# Mutating a minibinder against bacterial chorismate mutase

The starting design is a 69-residue helical minibinder that lays its third helix against a helical face of bacterial chorismate mutase.

Target sequence: MNNANTNPVLASKRARISDIDAGILSLLDERMRLAIEIAQIKKETGKNIEDLERETELLSDILKQNRETILEDAKVTEIWRAIFKLSKEIQEEASKKTG

Starting binder: SSDLSEEQKKEIKKIKELLEEFREYKKAGDKEKAEKTMEEIKKRLRKLKAPEDILQDLWFEIALIKHEN

A model of the two together, with the target as the first chain:
């Protein structure tokens, strides 16, 4: 039985994707840790933790940079929507634990 | 889908109309009117009380529309 996993070029490309995915996960973790810190600062200064206008400004900057990529703006927007949602959930959960 | 009051529906419709006006001014190259229209959209969004998913969709449309060709 032929096993596609023995193709050296395919195996190399898959290994590279795995490295990239680990990097993406690491950067997401760093981003979420910063979001928690920012949320704590806002709590101490009386600002709420939600800021759709701020998120829109971030998205606009990302879409400006996206002009240099092969990615569609709508799909990039879907990705950042998920990142913002995760960030909000993590901030809310961290707030419950630290009271 | 969220349960919206008639007042919320009217305001959302107005914001969508302003987004279309922004597209038209941008296409025409009328930067001054486009900027004024965008500020009116933001003013209305800051005041709008609606479910978060609806607010997010409207706010993010601002980013998308600014980068349309």
């Amino acid at each position: 039985m032929n096993n596609a996993n023995t193709n050296p070029v395919l195996a190399s490309k898959r290994a590279r994707i795995s490295d990239i995915d680990a990097g993406i996960l690491s950067l997401l973790d760093e981003r979420m840790r910063l979001a928690i810190e920012i949320a704590q600062i806002k709590k101490e200064t009386g600002k709420n933790i939600e800021d759709l206008e701020r998120e829109t400004e971030l998205l606009s900057d990302i879409l400006k940079q996206n002009r240099e990529t092969i990615l569609e703006d709508a799909k990039v927007t879907e990705i950042w929507r998920a990142i913002f949602k995760l960030s909000k959930e993590i901030q809310e959960e961290a707030s419950k634990k630290t009271g | 889908s969220s349960d919206l009051s008639e007042e919320q529906k009217k305001e959302i419709k107005k914001i969508k109309e302003l987004l279309e006006e922004f597209r038209e001014y941008k296409k025409a190259g009328d930067k001054e009117k486009a900027e004024k229209t965008m500020e009116e959209i933001k003013k209305r969004l800051r005041k709008l009380k609606a479910p978060e998913d609806i607010l997010q969709d409207l706010w993010f449309e601002i980013a998308l529309i600014k980068h349309e060709n």

The binder's Trp59, Phe60 and Ala63 occupy the middle of the interface, over target Leu52, Thr56 and Leu59. Around them, binder Arg46, Glu52 and Asp57 form salt bridges with target Glu53, Lys88 and Arg81, respectively.

All structures here are computed, so every effect on binding is a prediction, not a measurement. Each mutant is made from, and compared with, the best binder so far, called the incumbent.

## 1. Ile12Thr

Ile12, in the binder's first helix, has no steady contact with the target. Hypothetically, would Ile12Thr make binding worse or better?

Prediction: Better, and the mutation is kept. Thr12 makes no steady contact either, though binder Arg46 now touches target Ile49 and binder Ile62 leaves target Thr56. These shifts do not clearly explain the gain.

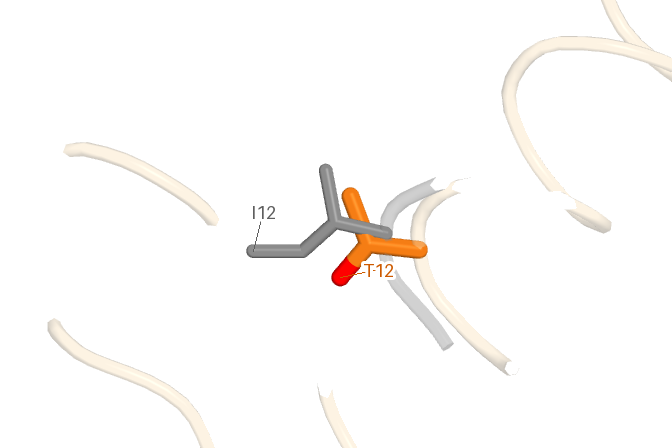
Ile12Thr, with the old side chain gray and the new one orange; target residues, blue in other close-ups, are too distant to draw. Each close-up shows one of several predicted models, with close polar atoms joined by dashes; the text follows the consensus of the predictions, so the two can differ.

## 2. His67Asn

His67, near the end of the third helix, hydrogen-bonds to the side chain and backbone of target Ser60 and rests against Ser60, Leu63 and Lys64. In which direction would His67Asn shift affinity?

Prediction: Neither; affinity is likely unchanged, and the incumbent stays. Asn67 keeps the hydrogen bonds and the Leu63 contact, so a small amide seems able to stand in for the ring.

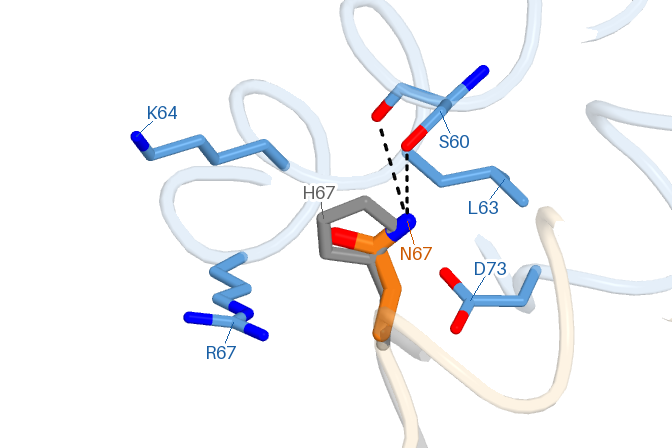
His67Asn beside target Ser60, Leu63 and Lys64.

## 3. Lys16Glu/Leu64Ile/His67Asn

First-helix Lys16 has no steady target contact, third-helix Leu64 touches target Leu63 and Asp73, and His67 bonds to target Ser60. True or false: relative to the incumbent, Lys16Glu/Leu64Ile/His67Asn would favor binding?

Prediction: True, and all three mutations carry forward. Glu16 finds no steady partner, Ile64 only grazes target Leu63, and Asn67 bonds to Ser60 while touching Leu63 and Lys64. The contacts offer no clear explanation. Since His67Asn alone is neutral, the benefit presumably involves the other mutations or the combination.

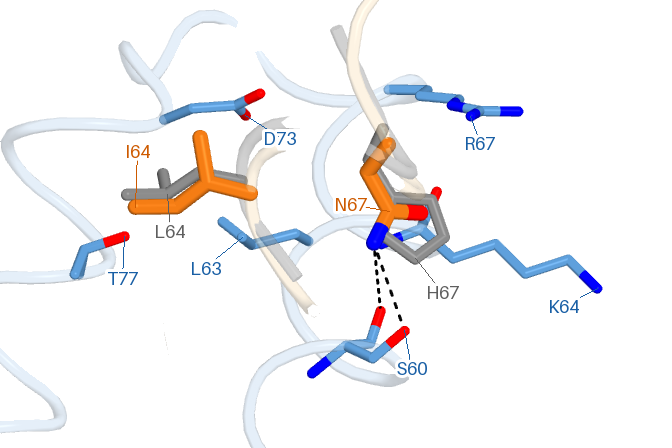
His67Asn and Leu64Ile near target Ser60, Leu63, Lys64 and Asp73.

## 4. Ala63Gln

Ala63, on the third helix, sits against target Leu59 and Ser60. Would Ala63Gln make this binder worse or better at binding?

Prediction: Far worse, so alanine stays. The mutant cannot be placed on the target with confidence. A likely reason is that the helices approach closely here, leaving room for a methyl group but not a long side chain.

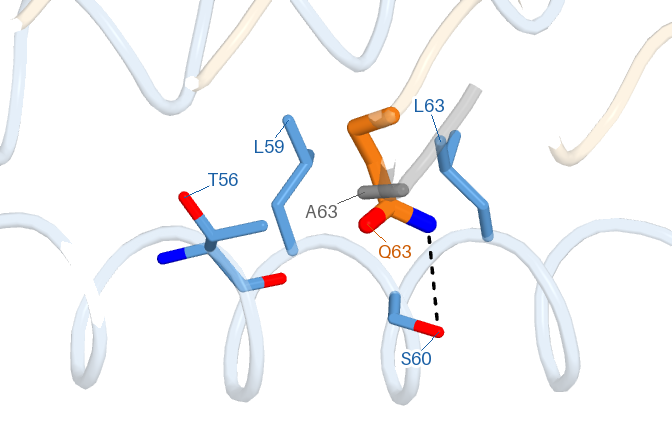
Ala63Gln with target Thr56, Leu59, Ser60 and Leu63.

## 5. Arg46Gln/Leu55Phe/Phe60Glu

Second-helix Arg46 pairs with target Glu53 and touches Ile49. On the third helix, Leu55 meets target Leu52, while Phe60 nestles among target Glu55, Thr56, Leu59, Arg81 and Phe84. Which way would Arg46Gln/Leu55Phe/Phe60Glu move affinity?

Prediction: Downward; affinity likely drops sharply, and the mutant is discarded. No reliable bound arrangement emerges. Putting a carboxylate into a partly hydrophobic site beside target Glu55 is a plausible cause, although the three mutations are not tested separately.

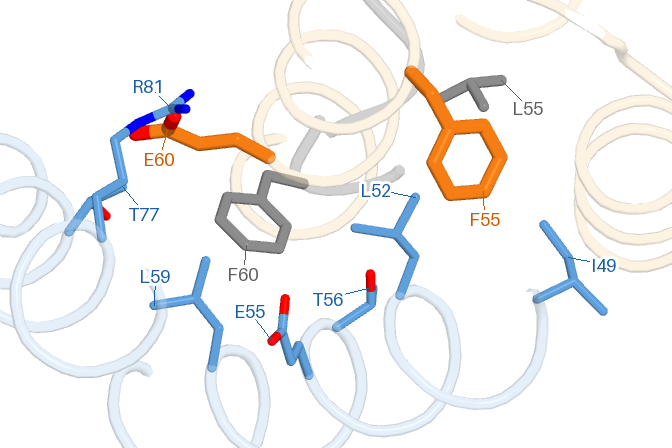
Phe60Glu and Leu55Phe, laid onto the earlier design's pose, near target Leu52, Glu55, Leu59 and Arg81.

## 6. Gln56Met

Gln56, on the third helix, touches target Leu52 and hydrogen-bonds to Arg81. True or false: Gln56Met would favor binding?

Prediction: True, and this mutant becomes the incumbent. Met56 packs against target Leu52, Arg81 and Lys85. Binder Asp53 gains a salt bridge and a backbone hydrogen bond with Arg81, and binder Glu52 now leans on target Lys88. Arginine and lysine have long hydrocarbon stems, which probably join the leucine in forming a surface suited to flexible, nonpolar methionine.

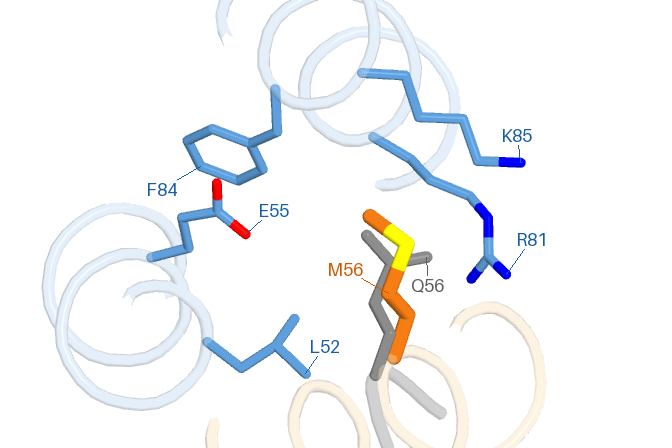
Gln56Met among target Leu52, Arg81, Phe84 and Lys85.

## 7. Arg46Tyr/Glu52Asp/Asn67Arg

Binder Arg46 and Glu52 form salt bridges with target Glu53 and Lys88, while Asn67 bonds to target Ser60. Hypothetically, would Arg46Tyr/Glu52Asp/Asn67Arg make binding worse or better?

Prediction: Worse, so none is kept. Tyr46 hydrogen-bonds to target Glu53, binder Lys42 takes over that salt bridge, and Asp52 still pairs with Lys88. The binder's new Arg67 abandons Ser60 and pairs with target Asp73, but lies close to the target's own Arg67. Repulsion between those positive charges may contribute to the loss.

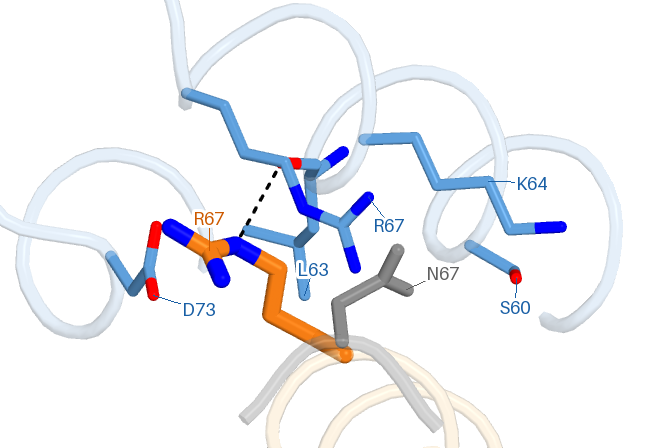
Asn67Arg near target Ser60, Leu63, Arg67 and Asp73.

## 8. Asp53Tyr/Asp57Gln/Asn67Tyr

Along the third helix, Asp53 pairs with target Arg81 and Lys85, Asp57 also pairs with Arg81, and Asn67 bonds to target Ser60. In which direction would Asp53Tyr/Asp57Gln/Asn67Tyr shift affinity?

Prediction: Downward, by a large margin; the incumbent stands. Tyr53 and Gln57 make no lasting target contact, and Tyr67 rests on target Ser60, Leu63 and Lys64 without hydrogen bonds. Removing both negative charges from a positive patch probably accounts for much of the damage.

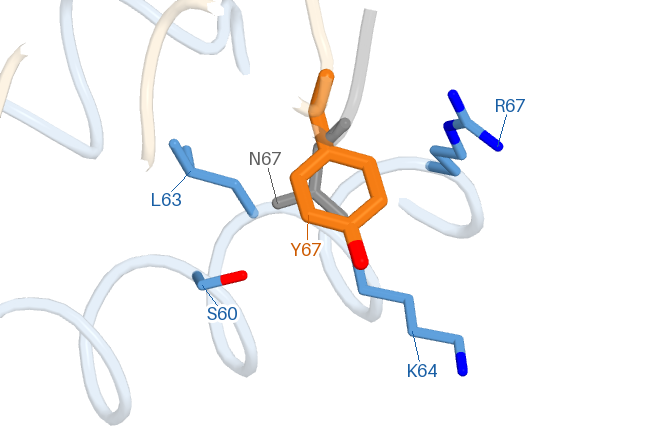
Asn67Tyr with target Ser60, Leu63, Lys64 and Arg67.

## 9. Ala63Trp

The binder's Ala63 faces target Leu59 and Ser60. True or false: relative to the incumbent, Ala63Trp would favor binding?

Prediction: False; it would strongly disfavor binding and is dropped. As with glutamine, the modeled binder finds no convincing position on the target. A polar and an aromatic replacement fare similarly, which points to size as the problem.

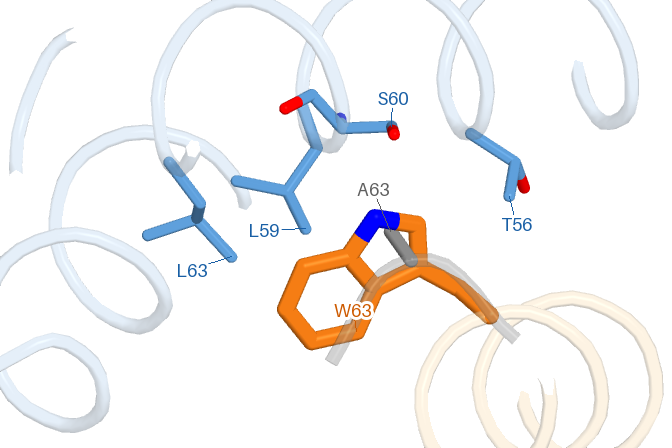
Ala63Trp with target Thr56, Leu59, Ser60 and Leu63.

## 10. Asn67Gln

Binder Asn67 hydrogen-bonds to target Ser60 and touches Leu63 and Lys64. Would Asn67Gln, one methylene longer, bind worse or better?

Prediction: Neither better nor worse, so asparagine remains. Gln67 hydrogen-bonds to target Ser60 and Arg67 and still touches Leu63 and Lys64. This end of the interface appears roomy enough for either amide.

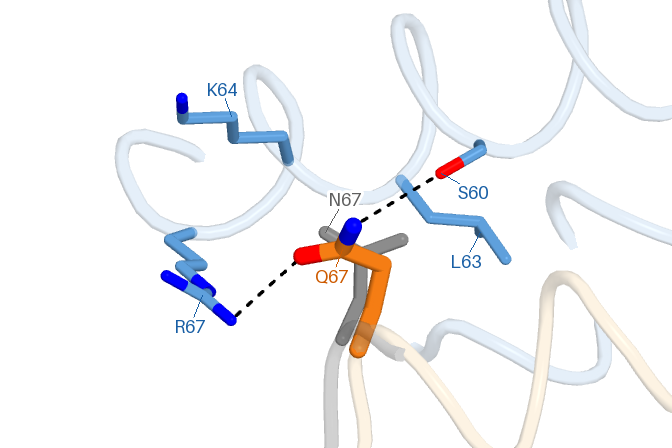
Asn67Gln beside target Ser60, Leu63, Lys64 and Arg67.

## 11. Asp53Tyr

Binder Asp53 has salt bridges with target Arg81 and Lys85, plus a backbone hydrogen bond with Arg81. Which way would Asp53Tyr alone move affinity?

Prediction: Downward; affinity likely drops, and aspartate stays. Tyr53 merely brushes Arg81, and binder Met56 loses touch with Lys85. The charge pairing seems to matter, perhaps also by steadying the lysine against the methionine. The loss is milder than in mutant 8, suggesting that one or both of the other mutations there add harm.

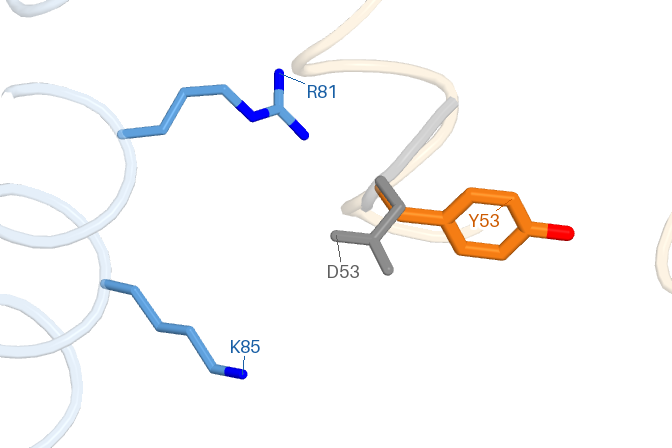
Asp53Tyr with target Arg81 and Lys85.

## 12. Trp59Gln

Trp59, midway along the third helix, lies across target Leu52, Glu53 and Thr56. True or false: Trp59Gln would favor binding?

Prediction: False; it would greatly disfavor binding, so tryptophan is retained. Gln59 still reaches Leu52 and Thr56 but not Glu53. Although the partners change little, the broad indole ring probably buries much more surface than a slim, polar amide can.

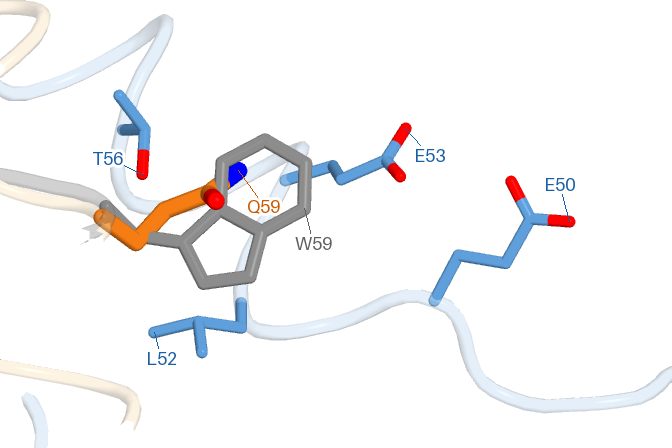
Trp59Gln near target Leu52, Glu53 and Thr56.

## 13. Glu52Leu/Asp57Thr/Asn67Ala

Binder Glu52 and Asp57 pair with target Lys88 and Arg81, and Asn67 bonds to target Ser60. Hypothetically, would Glu52Leu/Asp57Thr/Asn67Ala make binding worse or better?

Prediction: Neither, and the incumbent is unchanged. The new leucine packs against target Leu52 and Lys88, Thr57 hydrogen-bonds to target Arg81, and Ala67 touches target Leu63 while making a backbone hydrogen bond with target Arg67. Either the new contacts compensate, or the lost salt bridges and Ser60 bonds contribute little.

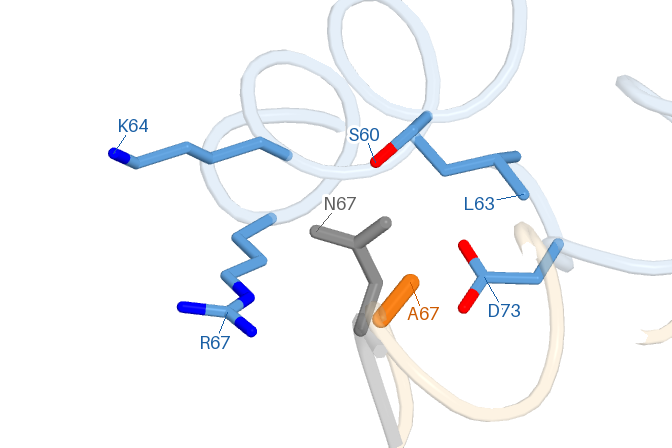
Asn67Ala near target Ser60, Leu63, Lys64 and Arg67.

## 14. Glu52Trp/Ala63Met/Lys66Ser

On the third helix, Glu52 pairs with target Lys88, Ala63 meets target Leu59 and Ser60, and Lys66 just skims Ser60. In which direction would Glu52Trp/Ala63Met/Lys66Ser shift affinity?

Prediction: Downward; affinity likely falls steeply, and the mutant is set aside. Trp52 spreads over target Leu52, Arg81, Phe84, Lys85 and Lys88, Met63 adds target Thr56 and Leu63, and Ser66 has no steady partner. However, binder Phe60 trades target Leu52 and Glu55 for Thr77, and Met56 loses target Lys85. Bulk at position 63 may displace the helix, in line with the other replacements there, though Trp52 could also contribute.

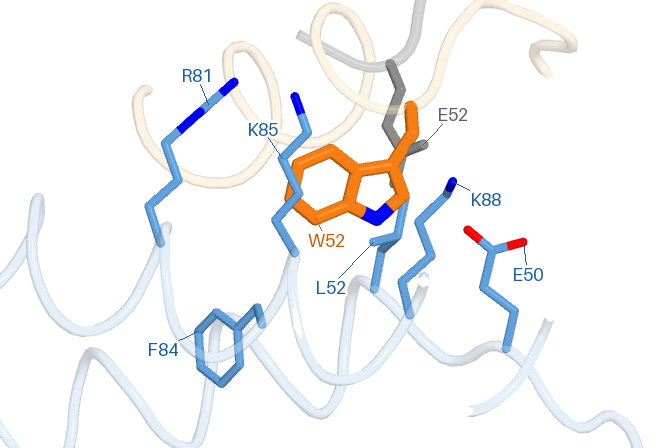
Glu52Trp among target Leu52, Arg81, Phe84, Lys85 and Lys88.

## 15. Met56Asp

Binder Met56 rests against target Leu52, Arg81 and Lys85. True or false: relative to the incumbent, Met56Asp would favor binding?

Prediction: False; it would disfavor binding, and methionine stays. Asp56 scarcely reaches Leu52 and Arg81, while binder Asp53 loses its bonds to Arg81 and Lys85. Despite the positive charges nearby, this position seems to reward reach and nonpolar packing over a short acid.

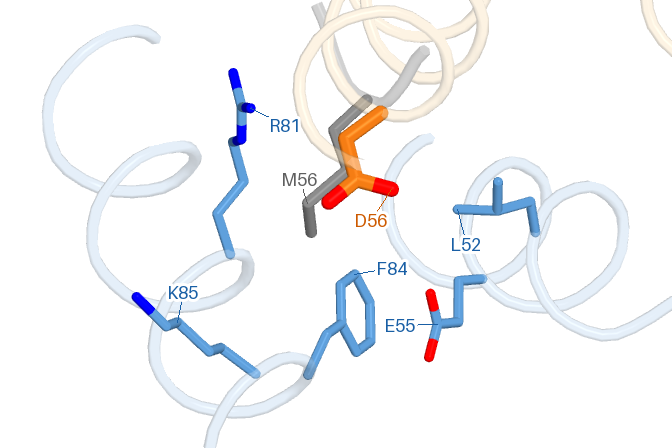
Met56Asp with target Leu52, Glu55, Arg81 and Lys85.

## 16. Asp53Glu

Binder Asp53 bridges target Arg81 and Lys85. Would Asp53Glu make this binder worse or better at binding?

Prediction: Neither better nor worse, so the incumbent holds. The glutamate preserves the salt bridges and the backbone hydrogen bond. Set beside the tyrosine result, this suggests that negative charge matters more here than exact length.

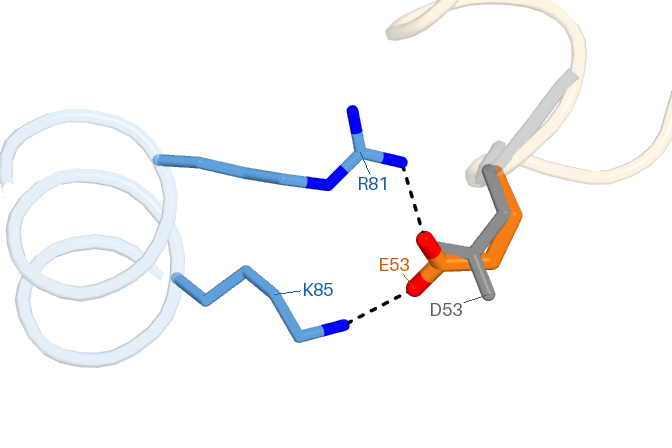
Asp53Glu beside target Arg81 and Lys85.

## The resulting design and what the target wants

The best design overall is mutant 6, which carries Ile12Thr/Lys16Glu/Gln56Met/Leu64Ile/His67Asn. It is predicted to bind far better than the starting design, with a confidently modeled interface.

Final binder: SSDLSEEQKKETKKIEELLEEFREYKKAGDKEKAEKTMEEIKKRLRKLKAPEDILMDLWFEIAIIKNEN

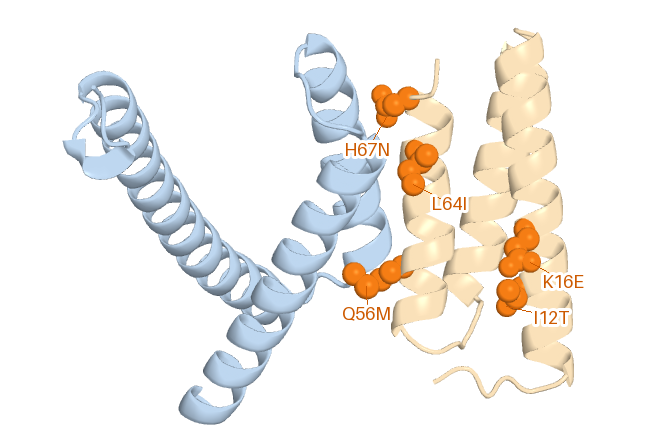
The final complex, with the target pale blue, the binder pale orange and side chains that differ from the start as orange spheres.

The predictions favor a binder helix with a nonpolar center: methionine at 56 against target Leu52 and the stems of Arg81 and Lys85, tryptophan at 59 over target Leu52 and Thr56, and a small alanine at 63 against target Leu59 and Ser60. The well-packed Phe60 also looks worth keeping, though it is changed only alongside other residues.

Beside this center, they favor aspartate or glutamate at binder position 53, facing target Arg81 and Lys85. Binder Arg46, Glu52 and Asp57 supply further salt bridges, although the last two can give way to leucine and threonine in one combination. Position 67 accepts histidine, asparagine or glutamine, and alanine in that same combination.

The predictions argue against enlarging position 63, trading the ring at 59 for an amide, placing a short acid at 56 or removing the charge at 53. Less certainly, they also discourage an acid at 60 and arginine at 67.